Biochemist: The target is a TNase-like domain-containing protein from Hyphomicrobiales: MAGVTVIDGDTVDIDNVRIRIISIDTPETFRSRCENEYQLGVAAKNRLIELLKSGEVSYTPNGVDRFGRTLATVYAGTVDVGAVLLKEGYALPYVPGPEAKAQRLAAWCSR

The starting design is a 75-residue minibinder: MSIQEFARRFRALFEAGASDEELVRLAEEFMREKGYLNYVGSMRTKDGYRYAYDFEYSKKTGKARLVEKERRPLR

In silico complex, binder last:
């Protein structure tokens, strides 16, 4: 039986492969910078679990990040789960650099 | 237990007609060893269906539970 475990809203293990969902960032559930970030991160994680139950899980790899995680688009059936998380407000677009990262954190901690 | 060994043992139990409780006990062992708090698994069978199982594991109780199972036609 092939399967997945969700680490947080943008990170999953598919079989033996640690996947970072490409182009999105979700609030952290580990070492969160504020309580609101934690709560939003749990919501994103739970929504990702729901999406991955809706169809057969697959992924299209596109690189490896500096932490050794596979960068990928992840699908449940034909549904791009990262796109759904963005559309539903659980994720923000990933923009590289410390200023963009600080802006995402400010958005999650100001709520 | 490796993910490959879990997959093999799970399919063997499933094909042998094992109860959901037996399947949960196997998943519990696997999740406990891996440190997983959730696991969504699926498999295709020769009967033309895809079976999906959603497991949760509680560190508080040390027990897993079957949250949901589903059967869908292939395709």
């Amino acid at each position: 039986m092939a399967g997945v475990t969700v680490i947080d809203g943008d990170t999953v293990d598919i079989d033996n492969v640690r996947i970072r969902i490409i182009s999105i960032d979700t609030p952290e559930t580990f070492r969160s910078r504020c309580e609101n970030e934690y709560q939003l991160g749990v919501a994103a994680k739970n929504r990702l679990i729901e999406l991955l139950k809706s169809g057969e899980v697959s992924y299209t790899p596109n690189g490896v990040d500096r932490f050794g995680r596979t960068l990928a688009t992840v699908y449940a059936g034909t549904v791009d789960v990262g796109a759904v998380l963005l559309k539903e407000g659980y994720a923000l677009p990933y923009v590289p650099g410390p200023e963009a990262k600080a802006q995402r954190l400010a958005a999650w901690c100001s709520r | 237990m490796s993910i490959q060994e879990f997959a093999r043992r799970f399919r063997a139990l499933f094909e042998a007609g094992a109860s959901d409780e037996e399947l949960v006990r196997l998943a519990e062992e696997f999740m406990r060893e891996k440190g997983y708090l959730n696991y969504v698994g699926s498999m295709r069978t020769k009967d033309g269906y895809r079976y999906a199982y959603d497991f949760e594991y509680s560190k508080k109780t040390g027990k897993a539970r079957l949250v949901e199972k589903e059967r869908r036609p292939l395709r």

How does it sit on the target?

Structural biologist: It has no reliable placement. Every structure and binding outcome we discuss is computed, not measured.

Biochemist: Were the binder to carry G41H, how would it fare?

Structural biologist: Likely worse than the start, which remains our working design. Histidine adds a ring to the binder's first strand, but neither version docks convincingly, so contacts cannot explain the difference.

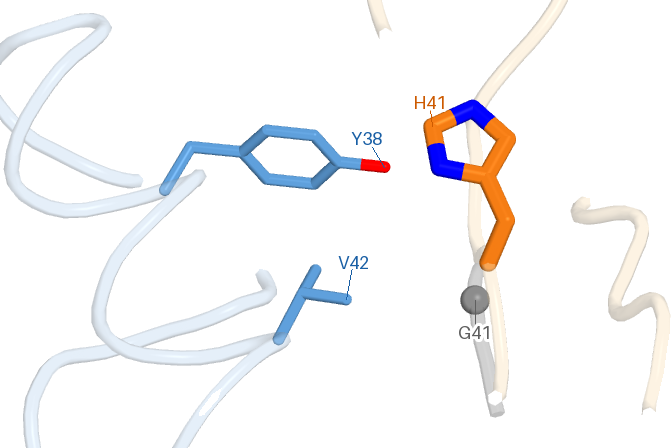
G41H near target Tyr38 and Val42, with the old binder overlaid on the new pose; old side chains are gray, new ones orange and target residues blue. Throughout, dashed lines are the polar contacts of just the one model drawn; only those that persist from model to model count as bonds in the text.

Biochemist: True or false: V40L would favor binding.

Structural biologist: True, as predicted, and it becomes the working design. The binder now has a defined pose. Leu40, on the first strand, forms a backbone hydrogen bond with target Val4 and nestles against target Ile49, Leu52 and Lys53. Leucine's longer reach probably anchors the strand to that helix.

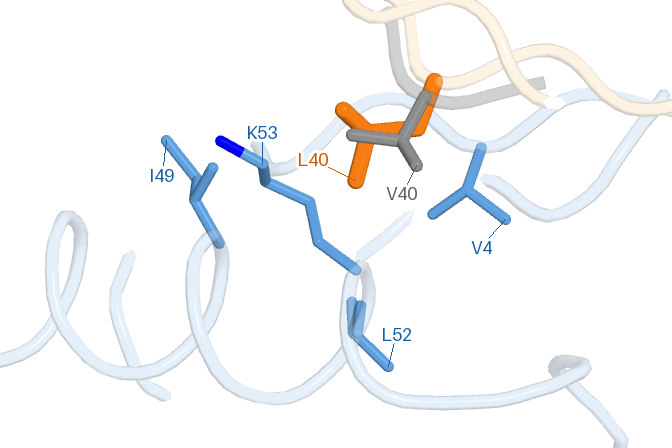
V40L with target Val4, Ile49, Leu52 and Lys53.

Biochemist: Should L40K/R50F bind worse than the working design?

Structural biologist: Yes, far worse by prediction, with no dependable pose. Lysine puts a charge where Leu40 makes hydrophobic contacts, a plausible cause. But binder Arg50, on the second strand and grazing target Gly55 and Glu56, also changes, so the effects cannot be separated.

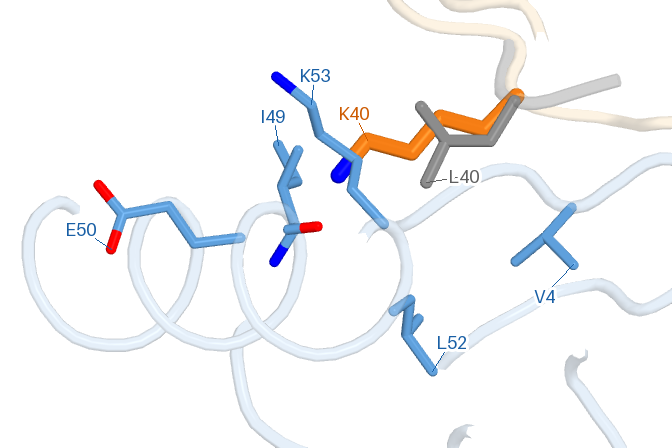
L40K overlaid on the earlier pose, with target Val4, Ile49, Glu50, Leu52 and Lys53.

Biochemist: How would G41H fare now that Leu40 is present?

Structural biologist: Likely far worse. Gly41 lightly brushes target Met1, Ala2 and Gly3, and with histidine the placement becomes uncertain. In this setting, the ring may crowd the target's N-terminus.

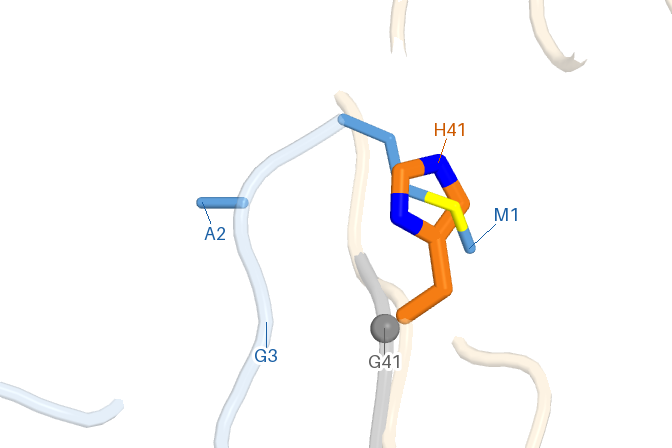
G41H overlaid on the earlier pose, with target Met1, Ala2 and Gly3.

Biochemist: True or false: R72K would favor binding.

Structural biologist: False; predicted binding is about the same, and arginine stays. Arg72, on the third strand, hydrogen-bonds to the backbone of target Ser54, whereas lysine only skims that residue. The bond seems dispensable.

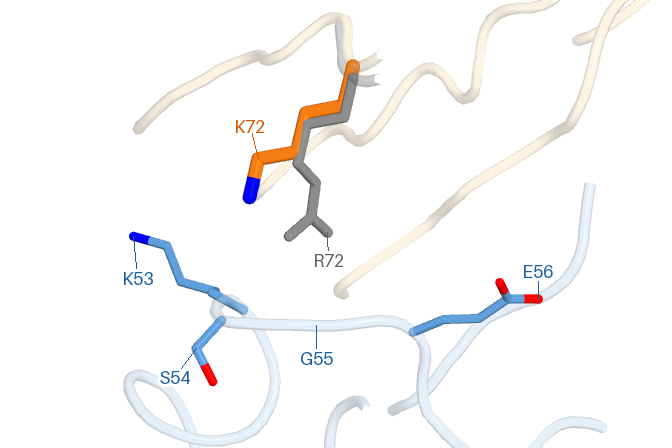
R72K with target Lys53, Ser54, Gly55 and Glu56.

Biochemist: Should the N38V mutant bind worse?

Structural biologist: Yes, it is predicted to be far worse. Asn38, on the first strand, hydrogen-bonds through its backbone to target Thr5, and both rests against target Val6 and bonds to its backbone. Valine's side chain cannot hydrogen-bond, which may explain why the mutant finds no clear pose.

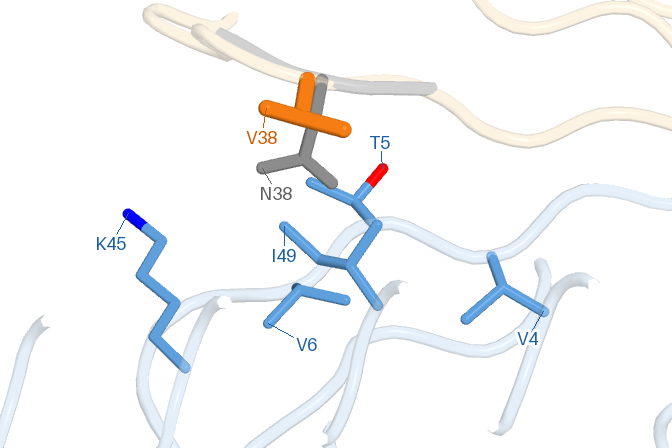
N38V with target Val4, Thr5, Val6, Lys45 and Ile49.

Biochemist: Were the binder to carry R72W, how would it do?

Structural biologist: Likely worse. The arginine that bonds to target Ser54 is gone, and the docking is unreliable. Since lysine does without that bond, tryptophan's bulk or lack of positive charge is the likelier problem.

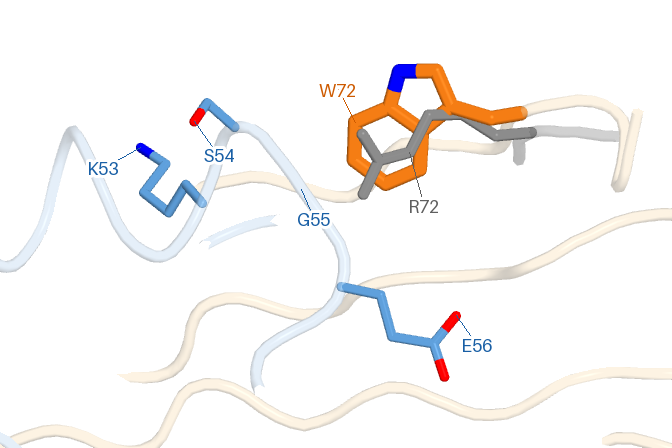
R72W with target Lys53, Ser54, Gly55 and Glu56.

Biochemist: True or false: A52T would help binding.

Structural biologist: True in the predictions, so it joins the working design. Neither residue at this second-strand position touches the target consistently, so contacts do not explain the gain. Beta-branched threonine favors strands and might steady the binder's sheet.

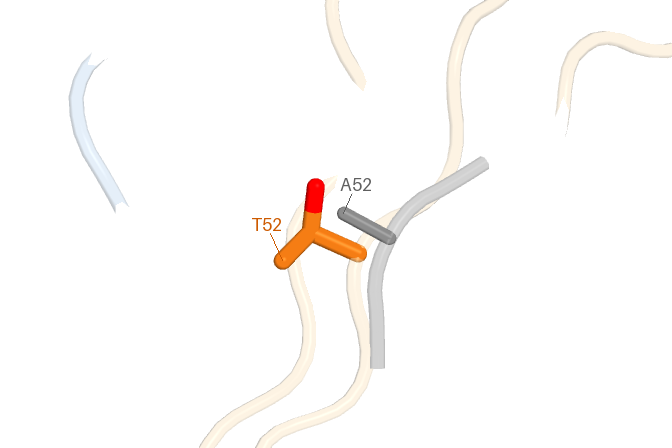
A52T, with no target residue close enough to draw.

Biochemist: With Thr52 in place, should G41H bind worse than the working design?

Structural biologist: Yes, far worse, as modelled. Glycine's light contact with target Met1, Ala2 and Gly3 again gives way to an uncertain pose, so Thr52 apparently does not help accommodate the ring.

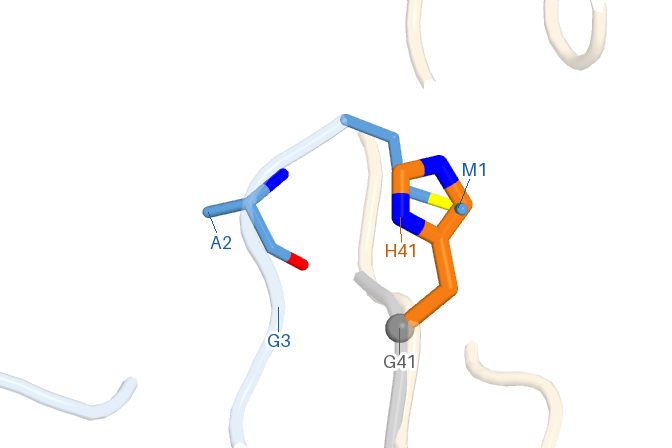
G41H overlaid on the earlier pose, beside target Met1, Ala2 and Gly3.

Biochemist: How would Y39T fare?

Structural biologist: Likely far worse. Tyr39, on the first strand, lies against target Gly3, while the threonine mutant has no settled placement. Glycine leaves its backbone exposed for a flat ring to cover, and threonine is probably too short to do so.

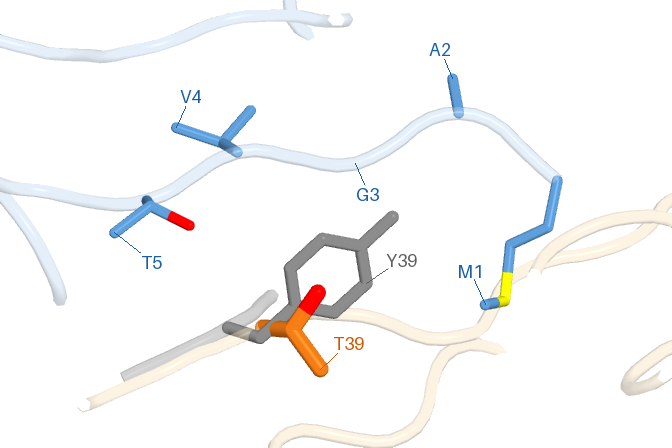
Y39T overlaid on the earlier pose, with target Met1 through Thr5.

Biochemist: True or false: E70I would favor binding.

Structural biologist: True, and the predicted gain is large, so it is carried forward. On the third strand, Glu70 hardly meets target Lys53, whereas isoleucine presses against it, presumably along the lysine's hydrocarbon stem. Binder Asn38 and Leu40 also pick up packing against target Ile49 relative to the preceding design, although binder Asp54 now lies near the similarly charged target Glu50.

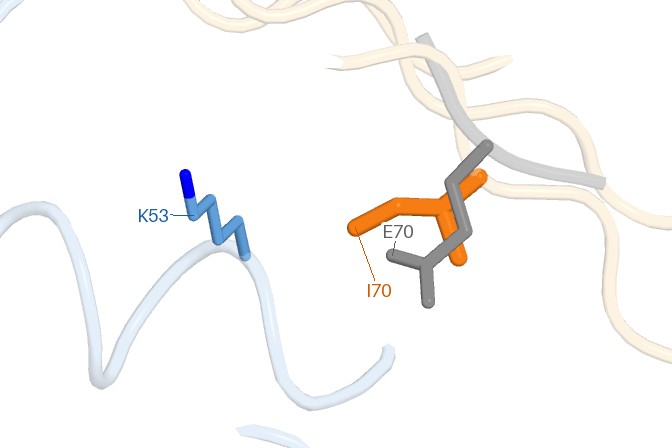
E70I with target Lys53.

Biochemist: Should the E68K mutant bind worse?

Structural biologist: Yes, it is expected to be far worse. Glu68, on the third strand, forms a salt bridge with target Lys53. Lysine reverses the charge and makes no lasting contact, probably through repulsion. Binder Ile70 also loses target Lys53, and binder Leu40 loses target Ile49. Binder Asp54 is no longer close to target Glu50, but that evidently does not compensate.

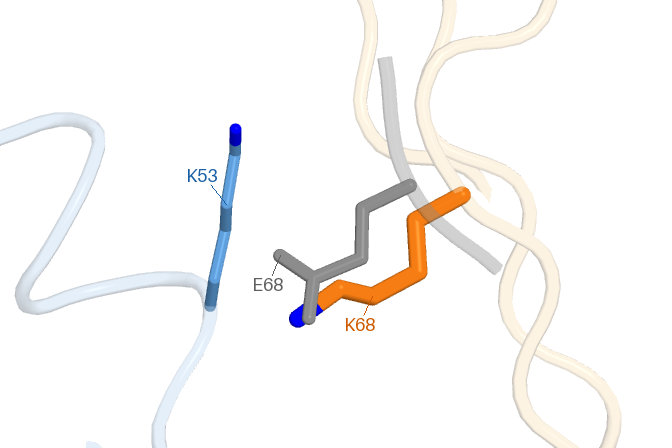
E68K with target Lys53.

Biochemist: Were the binder to carry Y39H/G41H, how would it fare?

Structural biologist: Likely better, and both mutations enter the working design. His39 keeps a ring on target Gly3 and adds a hydrogen bond to target Thr5. His41 just brushes target Ala2, where glycine also grazes Met1 and Gly3. Binder Tyr36 gains packing and a hydrogen bond with target Asp13, while binder Phe6 and Phe10 lose target Met1, and Leu40 loses target Ile49.

Histidine at 41 is unfavorable whenever Tyr39 is present, so perhaps a shifted target N-terminus now makes room. But Ile70 is also new since those mutants, and neither histidine is isolated here, so the credit belongs to the pair.

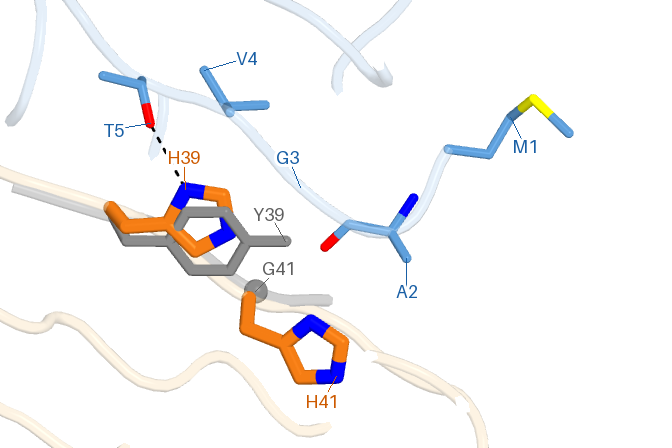
Y39H/G41H with target Met1 through Thr5.

Biochemist: True or false: Q4S/E68D would favor binding.

Structural biologist: False; it is predicted to disfavor binding strongly, leaving no trustworthy pose. Gln4, on the binder's first helix, only grazes target Asn16, while Glu68 bridges to target Lys53. The shorter aspartate may not reach, though either mutation could contribute.

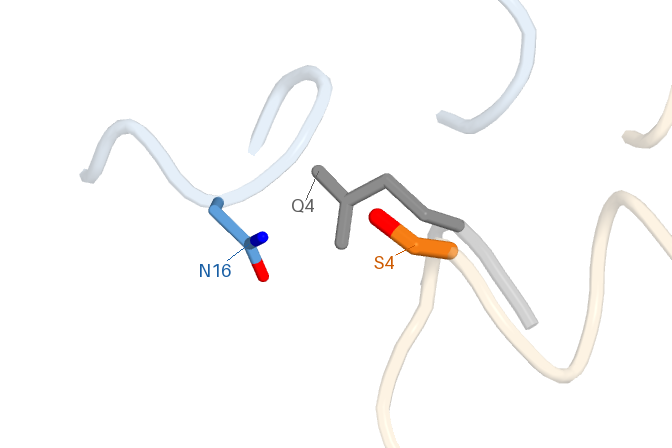
Q4S overlaid on the earlier pose, with target Asn16.

Biochemist: Should E68F bind worse than the working design?

Structural biologist: Yes, far worse in the predictions, and its placement is unclear. Phenylalanine removes a negative charge near target Glu50, but also the salt bridge to target Lys53. That bridge seems to outweigh any repulsion.

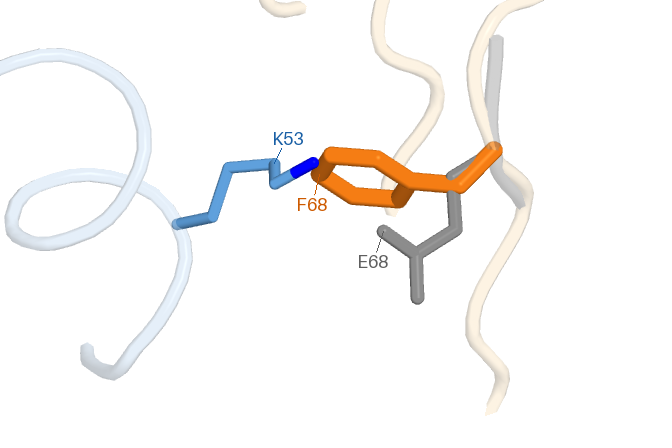
E68F overlaid on the earlier pose, with target Lys53.

Biochemist: How would a binder with Y36H/L40S fare?

Structural biologist: Likely far worse, without a convincing pose. Tyr36, in a binder loop, leans on target Thr5 and Asp13 and hydrogen-bonds to the latter. Leu40 pairs with target Val4 and sits against target Leu52 and Lys53. Histidine has less reach than tyrosine, and serine lacks leucine's hydrophobic bulk, so either or both may be responsible.

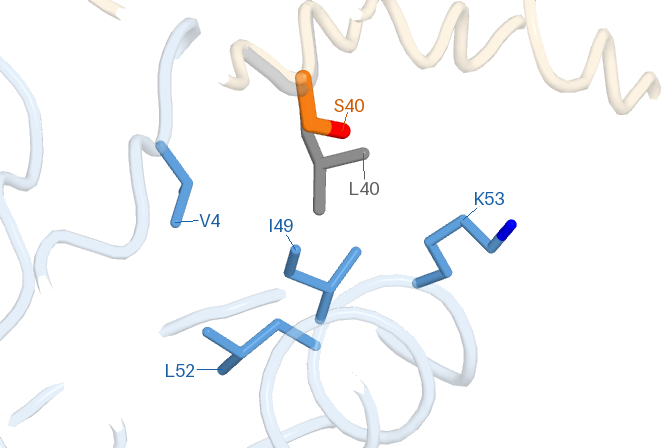
L40S overlaid on the earlier pose, with target Val4, Ile49, Leu52 and Lys53.

Biochemist: Which design ranks best overall?

Structural biologist: The one carrying Y39H/V40L/G41H/A52T/E70I, which has a confidently modelled interface and is predicted to bind far better than the start: MSIQEFARRFRALFEAGASDEELVRLAEEFMREKGYLNHLHSMRTKDGYRYTYDFEYSKKTGKARLVEKIRRPLR

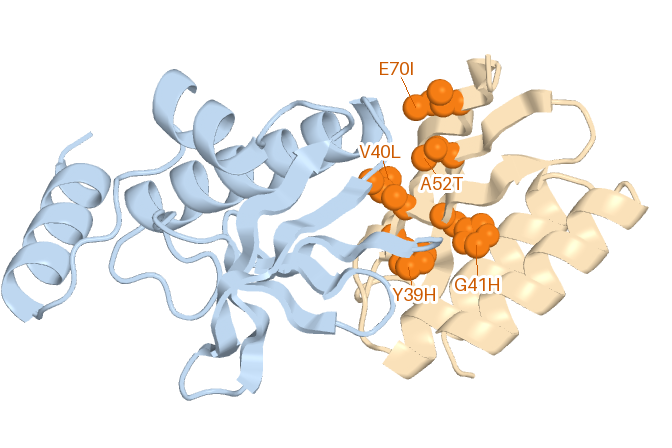
The final complex, with the target pale blue, the binder pale orange and side chains that differ from the start as orange spheres.

Biochemist: So what does this target want from a binder?

Structural biologist: The predictions favor a strand paired with the target's N-terminal stretch, through backbone hydrogen bonds from binder Asn38, Leu40 and Ser42 to target Thr5, Val4 and Ala2. Along it, they prefer a hydrogen-bonding side chain at 38, a ring at 39 over target Gly3, and leucine at 40 against the target's helix. Nearby, binder Tyr36 reaches target Asp13.

They also favor surrounding target Lys53, with binder Asp54 and Glu68 meeting its charge and Ile70 supplying hydrophobic packing. Binder Arg44 and Arg50 engage target Glu56, and threonine is preferred to alanine at 52, apparently indirectly.

On the binder, they argue against valine at 38, threonine at 39, tryptophan at 72 and replacing Glu68, and probably against polar residues at 40. Histidine at 41 is favored only in the design that also carries His39 and Ile70, so it has to be judged together with its surroundings.